# A minibinder against DELTA-sagatoxin-Srs1a

The target was DELTA-sagatoxin-Srs1a.

Target sequence: MPLPTQRKCTVEIQNKSSSLMLCEPLVYVFKGNCESPLPPTLRPTESGSALFIKKVYTTSGSSGIFTYDIVHESSKECKGRLAVMFAVPYDFNIFYNWYAVGIFSKDKQCNDDLYNEMYYGVQDRFIRGKAKGPSLTHKEGEVTIRASMSDSFKPILKLELCDN

Starting binder sequence: FSNATEIRRFERPDRGATVYALFSGGRFYLVSVTASEVSAYSHTRDEMIKLFRNDMKRNFDLTDEQVAEAVRRIRSQ

Computed backbone of the complex, before any changes:
Amino acid sequence: MPLPTQRKCTVEIQNKSSSLMLCEPLVYVFKGNCESPLPPTLRPTESGSALFIKKVYTTSGSSGIFTYDIVHESSKECKGRLAVMFAVPYDFNIFYNWYAVGIFSKDKQCNDDLYNEMYYGVQDRFIRGKAKGPSLTHKEGEVTIRASMSDSFKPILKLELCDN
Amino acid sequence: FSNATEIRRFERPDRGATVYALFSGGRFYLVSVTASEVSAYSHTRDEMIKLFRNDMKRNFDLTDEQVAEAVRRIRSQ
């Protein structure tokens, strides 16, 4: 059993806003698979989780991106598109865990270009960090995203959606 | 790894690990060494160049000059 080489990223999401809803999740998996899907909606005060894993019997990691539309629950007015990037490498002694959170326009596509932008690109509509570094806070308009990621080969990425 | 050429060495003191980029026996490797284990991952020349320009650069805070030197060494093998 290859337990020491298993990689996964558990995502825990808390919607701590009073008026915003997350909906219309999309996923782009760069390495690995999505084992447990994102909740289809997260209304104010709700929490949920998802699980991303490496491919069994490979030396790949677990990495990708997911998005949610952020809407005002009562009016259904779109406030933007939440994007979350995660990267859990195949060898934690060689590579670091990285993650990023951002708020983009609703037209932003959840694809390999967005993954490369958030992993490699200049931080503009997002903030990026190593799991061993400080937690991330990103504000855009009326929305605040707080995130942290454990510094391990099976990290928990915790994400909080908040009102400003 | 007898007769290996060391392309570049990195330290991970937070993991108690030393990381090597090596050329040995006509192949490139990334190798991590800790007190308890050694792990090695074989790569083609092109793969190793990509790793240095992207992942190694970011993970070990390499300058463009350091990446260029590593790429020159990789290409010379």
């Amino acid at each position: 059993m290859p337990l020491p080489t298993q990689r996964k990223c558990t995502v825990e999401i808390q919607n701590k806003s009073s008026s915003l809803m997350l909906c219309e999740p999309l996923v782009y998996v760069f390495k690995g698979n999505c084992e447990s899907p994102l909740p289809p909606t997260l209304r104010p005060t709700e929490s949920g989780s998802a699980l991303f894993i490496k491919k069994v019997y490979t030396t790949s990691g677990s990495s990708g991106i997911f998005t949610y539309d952020i809407v005002h629950e009562s009016s259904k007015e779109c406030k933007g598109r939440l994007a979350v990037m995660f990267a859990v490498p195949y060898d934690f002694n060689i590579f670091y865990n990285w993650y990023a959170v951002g708020i983009f326009s609703k037209d932003k596509q959840c694809n390999d270009d967005l993954y490369n932008e958030m992993y490699y690109g200049v931080q503009d509509r997002f903030i990026r960090g190593k799991a061993k570094g400080p937690s991330l806070t990103h504000k855009e308009g009326e929305v605040t995203i707080r995130a942290s990621m454990s510094d391990s080969f099976k990290p928990i990425l915790k994400l909080e959606l908040c009102d400003n | 790894f007898s007769n290996a050429t060391e392309i570049r060495r990195f330290e991970r003191p937070d993991r108690g690990a030393t990381v090597y980029a090596l050329f040995s026996g006509g192949r490139f490797y990334l190798v991590s060494v800790t007190a308890s284990e050694v792990s090695a991952y074989s790569h083609t020349r092109d793969e190793m160049i990509k790793l240095f320009r992207n992942d190694m650069k970011r993970n070990f805070d390499l300058t463009d000059e350091q990446v260029a030197e590593a790429v020159r060494r990789i290409r010379s093998q």

All structures and binding outcomes described here were predicted by computation, and none was measured.

## The binder's sheet and helix against the target's aromatic surface

Round 1 made the binder edits R12I and D14L. R12, on the first strand, had hydrogen-bonded to the target's F92 backbone and to Y96, against which it also lay; D14, in the following loop, had formed a salt bridge with target K132. Predicted binding was weaker, and the starting design remained the parent, the best design so far. No reliable pose emerged. The hydrophobic replacements probably removed useful polar bonds, although their separate effects were unknown.

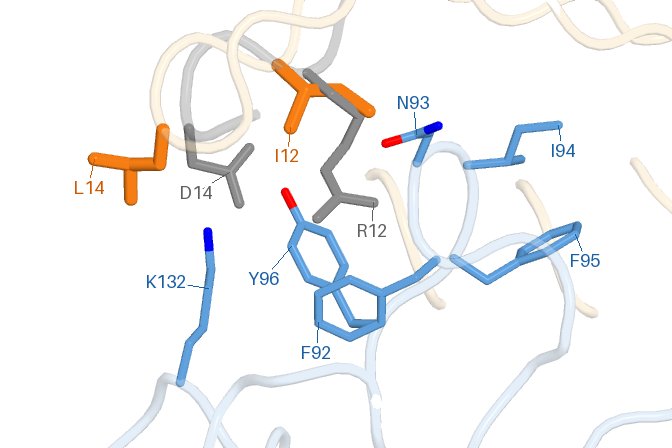
Binder edits R12I and D14L near target F92, Y96 and K132, with old side chains in gray, new ones in orange and target residues in blue. Each close-up shows one of several predicted models, with close polar atoms joined by dashes; the discussion ignores those that don't recur across predictions.

Round 2 tested L30R on the third strand, where leucine had rested against target I94 and F95. Predicted binding was essentially unchanged, and the edit was not kept. Arginine retained I94 and formed a salt bridge with target D91, but the F95 contact and binder S32's hydrogen bond to D91 disappeared. Gains and losses may have cancelled.

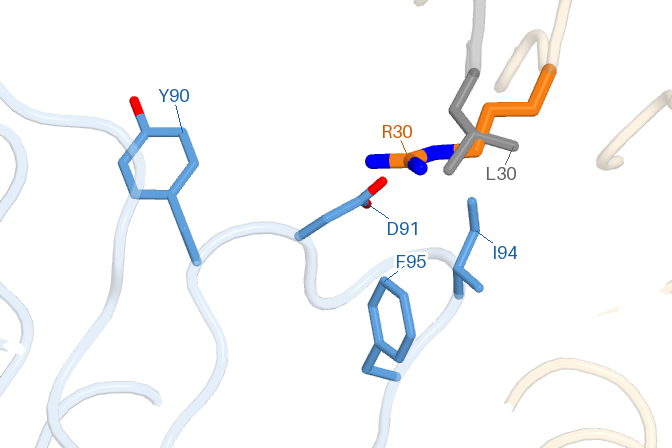
Binder edit L30R with target D91, I94 and F95.

In round 3, A17L enlarged a second-strand residue that had contacted target N93. By the model, the variant was about as likely to bind as the parent, which was retained. Leucine only grazed N93 and the binder shifted, suggesting that the extra bulk rearranged contacts without improving the fit.

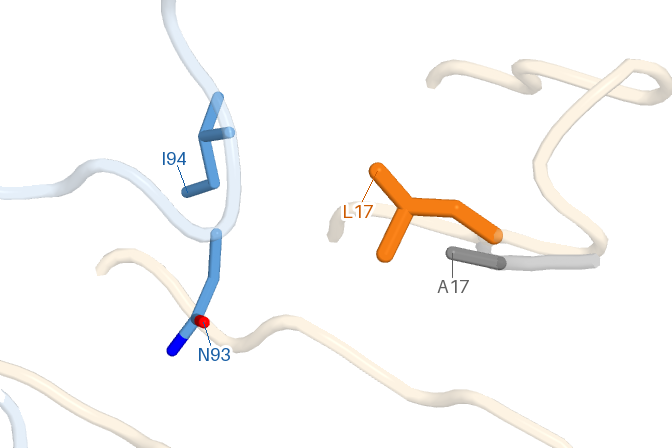
Binder edit A17L near target N93 and I94, with the old binder superimposed on the new pose.

Round 4 combined Y41H and R58L. On the fourth strand, Y41 had touched target Y90, D91 and I94 and hydrogen-bonded to D91. On the helix, R58 had lain against target W98 and Y120 and bonded to the backbones of Y119 and Y120, close to the target's positively charged R128. Predicted binding was stronger, and this variant became the parent. H41 preserved the bond to D91, while L58 settled against W98 and Y119. Removing charge repulsion while still covering aromatic rings was a plausible benefit, but this round could not apportion credit between the edits.

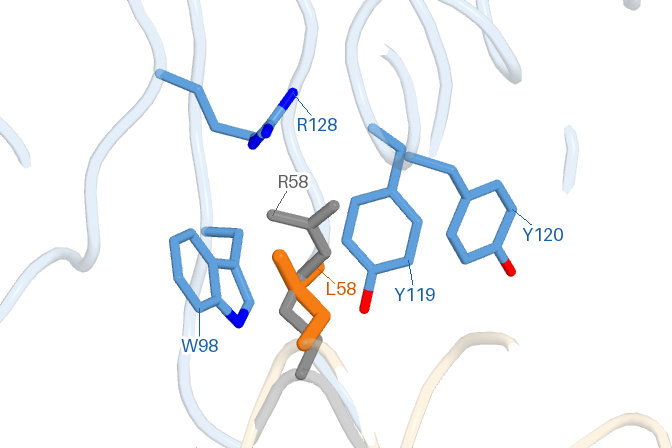
Binder edit R58L with target W98, Y119, Y120 and R128.

Round 5 introduced V19F on the second strand, where valine had met target I94. The model rated the variant far less likely to bind, and it was discarded. The binder could not be placed with confidence. The phenyl ring may have been too large for a space that suited valine.

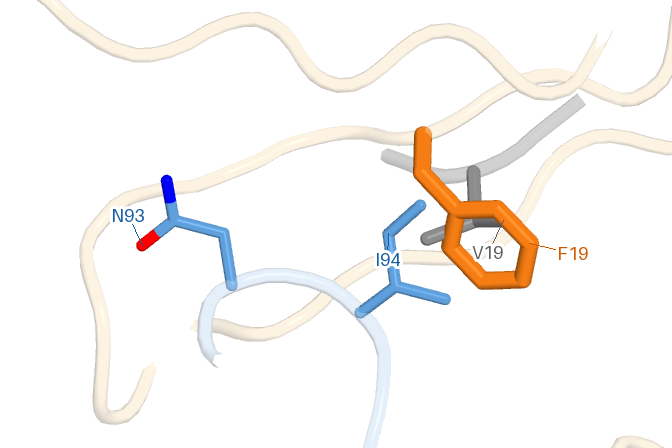
Binder edit V19F with target N93 and I94.

Round 6 paired E37N with N59L. The loop residue E37 had hydrogen-bonded to target N93. N59, on the helix, had nestled against target F95 and Y96 while bonding to the Y96 backbone and to W98. Predicted binding was much weaker, so the parent stood. There was no dependable pose to inspect. Leucine's side chain cannot make asparagine's hydrogen bonds, which offered one explanation, though E37N may have contributed.

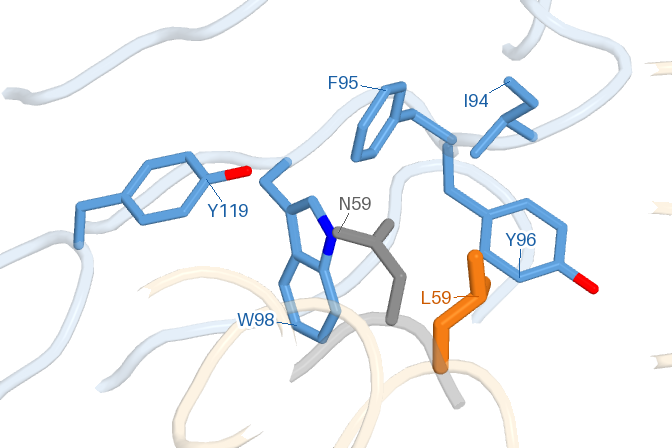
Binder edit N59L with target F95, Y96 and W98.

Round 7 made E37K and L58F, changing the binder residues that had, respectively, bonded to target N93 and contacted target W98 and Y119. The result was less likely to bind, by the model, and neither edit was kept. K37 scarcely reached N93, while F58 touched W98, Y119 and also target R128. The lost hydrogen bond, the charge reversal or a poorer fit of the ring could each have been responsible.

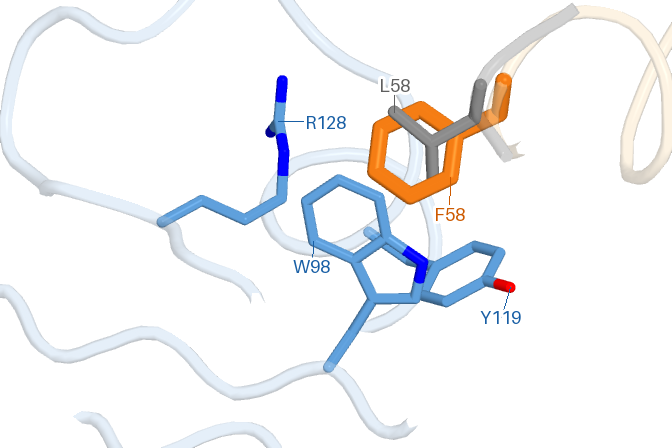
Binder edit L58F with target W98, Y119 and R128.

In round 8, R12K accompanied A17M. R12 had hydrogen-bonded to the backbones of target F92, I94 and F95 and engaged Y96, whereas A17 had only brushed target N93. Predicted binding fell sharply, and the parent was retained. No trustworthy pose was found. Lysine keeps the charge but lacks arginine's flat, multi-donor guanidinium group, so it may have failed to hold the target loop; crowding by methionine was also possible.

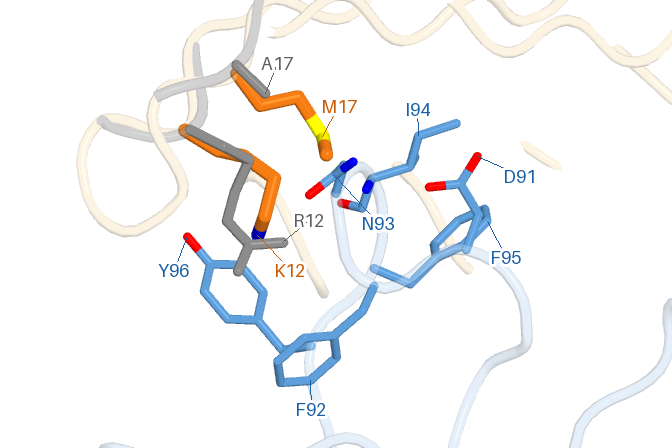
Binder edits R12K and A17M near target F92 through Y96, with the variant superimposed on the parent's pose.

## The flanks at target Y120 and Y90

Round 9 placed N54Y on the helix, where asparagine had leaned on target Y120. Predicted binding stayed about level, and N54 remained. Tyrosine touched the same residue and found no other partner, so its ring apparently added little.

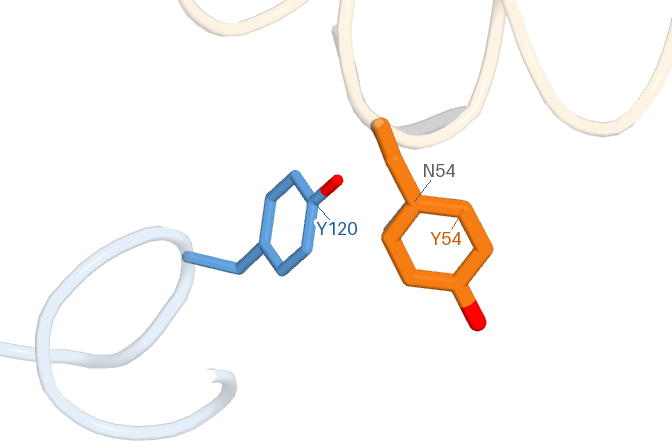
Binder edit N54Y with target Y120.

Round 10 tested S39Y on the fourth strand, where serine had made only marginal contact with target D91. By the model, this variant was more likely to bind, and it became the parent. Tyrosine lightly brushed target T59, Y90 and D91, while binder E37 lost its bond to target N93 and binder H41 its packing against D91. The ring may have filled space at the rim, but such faint contacts did not clearly explain the gain.

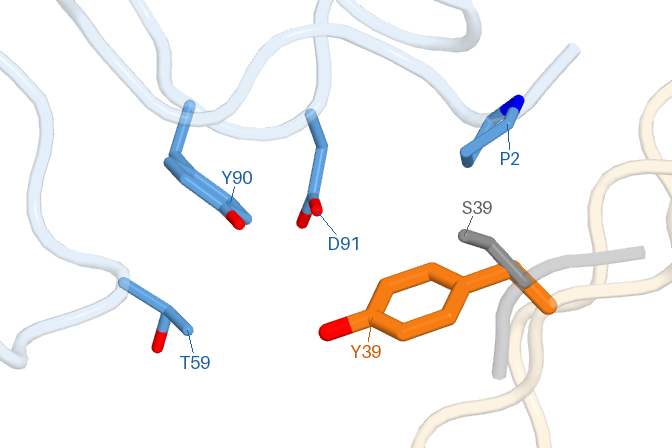
Binder edit S39Y with target T59, Y90 and D91.

## The target's W98 patch and the loop from Y90 to Y96

Round 11 made L58R, restoring the original arginine where leucine had covered target W98 and Y119. Predicted binding weakened, and leucine stayed. Arginine contacted W98 and bonded to the Y119 backbone, but again sat beside target R128; binder R12 also lost some backbone bonds. This isolated edit suggested that leucine had contributed in round 4, probably by avoiding a pairing of positive charges.

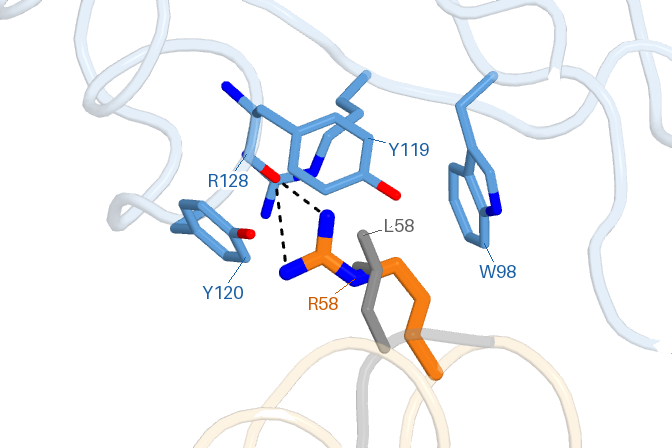
Binder edit L58R with target W98, Y119, Y120 and R128.

In round 12, R12A shortened the side chain that had bonded to target Y96 and the backbones of F92, I94 and F95. The variant was far less likely to bind, by the model, and was dropped. Alanine made no consistent contact with the target, and the binder moved. New bonds from binder D14 and R15 did not compensate, implying that R12 anchored the binder to this loop.

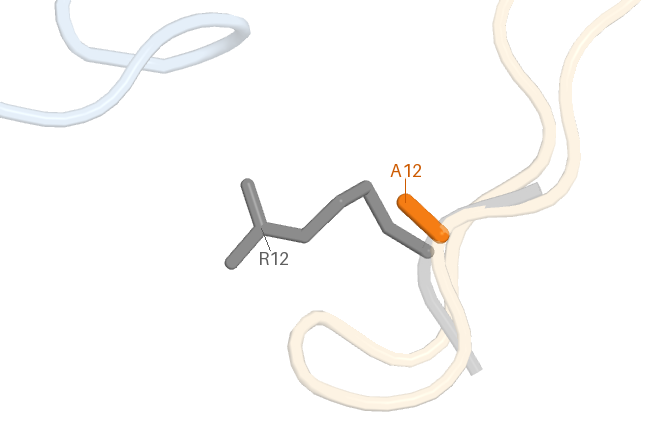
Binder edit R12A, with the old binder superimposed on the new pose and no target residue near enough to draw.

Round 13 removed a hydroxyl through Y39F, at the ring that had skimmed target T59, Y90 and D91. There was little change in predicted binding, and the parent kept tyrosine. Phenylalanine lay against target L3 and Y90, and binder S32 regained its bond to D91. The ring therefore seemed to matter more than the hydroxyl.

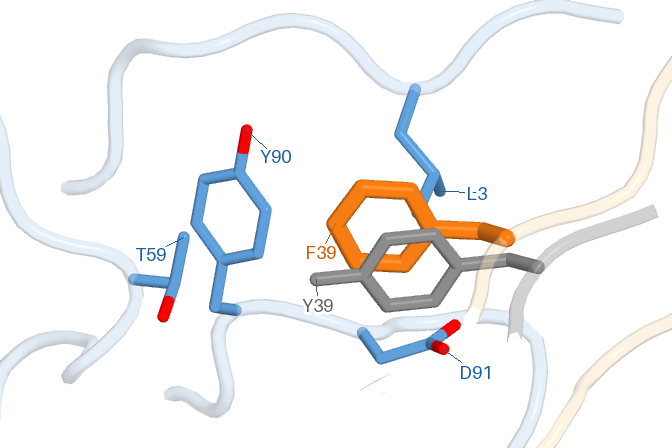
Binder edit Y39F with target L3, T59, Y90 and D91.

Round 14 combined L58I and N59D on the helix. L58 had contacted target W98 and Y119; N59 had touched target F95 and Y96 and bonded to W98 and the Y96 backbone. The pair gave weaker predicted binding and was not carried forward. I58 met W98 and target Y120, while D59 kept the hydrogen bonds but no longer rested against Y96. Isoleucine's branching near the backbone, which helices tend to disfavor, or the cost of partly burying a charge might have accounted for this.

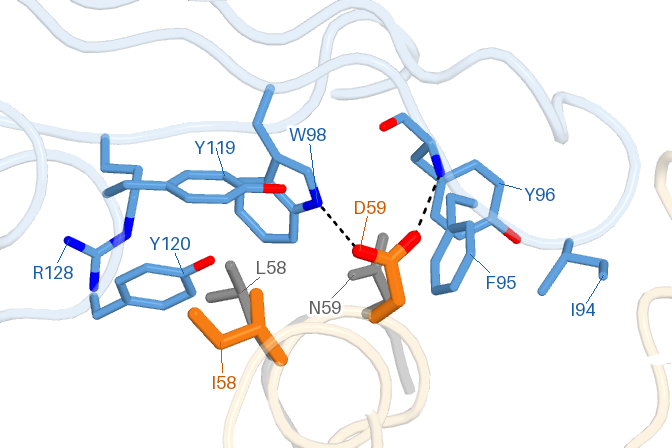
Binder edits L58I and N59D with target F95, Y96, W98, Y119 and Y120.

Round 15 made L30M and L58W, replacing one leucine that had touched target I94 and F95 and another that had touched target W98 and Y119. Predicted binding was far weaker, leaving the parent in place. M30 retained only I94, W58 spread across W98, Y119 and target Y120, and binder R12 lost its bonds to the F92 and F95 backbones. The bulky indole may have disturbed the seating of the binder, although methionine's share could not be separated.

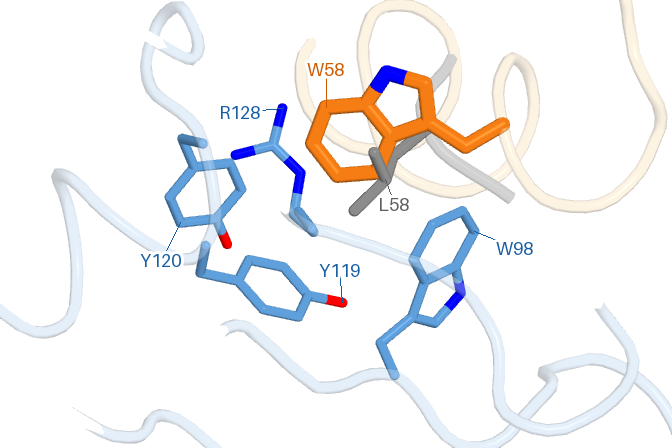
Binder edit L58W with target W98, Y119, Y120 and R128.

Round 16 added a hydroxyl through F60Y, at a helix residue that had only just reached target I94. The model judged the variant more likely to bind, and it became the parent. Tyrosine hydrogen-bonded to the I94 backbone and lay against target Y96. The hydroxyl probably turned a loosely placed ring into a specific attachment to the loop.

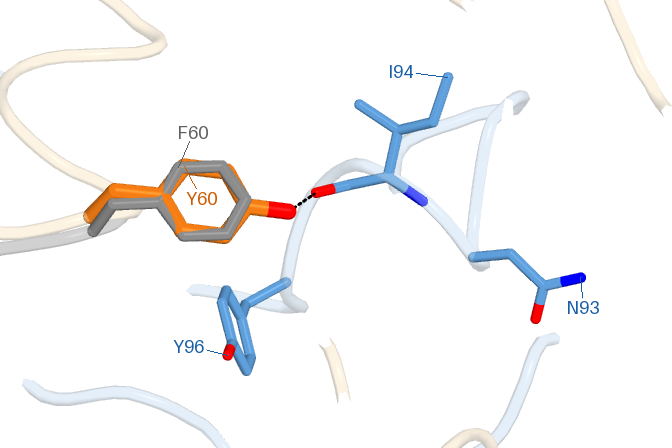
Binder edit F60Y with target N93, I94 and Y96.

Round 17 applied L58R to this parent, whose leucine still contacted target W98 and Y119. Predicted binding was weaker, and the edit was rejected. Arginine preserved both contacts and added a bond to the Y119 backbone, but lay near target R128, while binder L30 lost contact with target F95. As in round 11, repulsion plausibly outweighed the added bond.

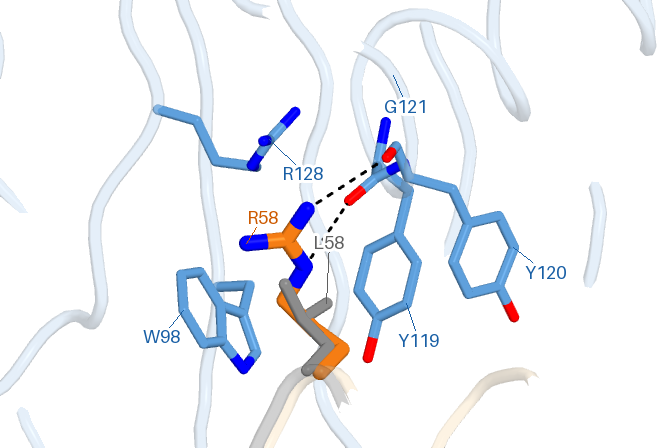
Binder edit L58R in the Y60 parent, with target W98, Y119, Y120 and R128.

## The whole interface

The best design came from round 16 and carried S39Y, Y41H, R58L and F60Y. Its predicted binding was far stronger than that of the starting design, and its interface was modelled with confidence.

Final binder sequence: FSNATEIRRFERPDRGATVYALFSGGRFYLVSVTASEVYAHSHTRDEMIKLFRNDMKLNYDLTDEQVAEAVRRIRSQ

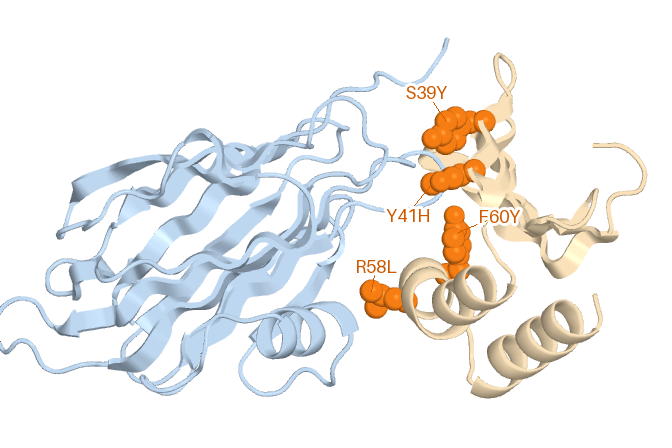
The final complex, with the target in pale blue, the binder in pale orange and side chains that differ from the start as orange spheres.

The predictions favored a binder that hydrogen-bonded to the backbone of the target loop from F92 to Y96 while covering its hydrophobic side chains. Arginine at binder position 12 was the clearest requirement, and tyrosine at 60 strengthened the predicted hold. Asparagine at 59 bonded to target Y96 and W98, although it was only ever replaced alongside another edit. Binder V19 and L30 covered target I94, with L30 also reaching F95; position 19 appeared to need a compact side chain, whereas 30 tolerated arginine.

On the flanks, the predictions favored leucine at binder position 58, against target W98 and Y119, and an aromatic ring at 39, near target Y90. Histidine at 41 was never tested alone, and added bulk at 17 or 54 brought no gain. The predictions argued against shortening binder R12, placing a bulky ring at 19, or setting a positive charge at 58 beside target R128. Less certainly, because those edits came in pairs, they also disfavored aromatic residues or isoleucine at 58 and leucine or aspartate at 59.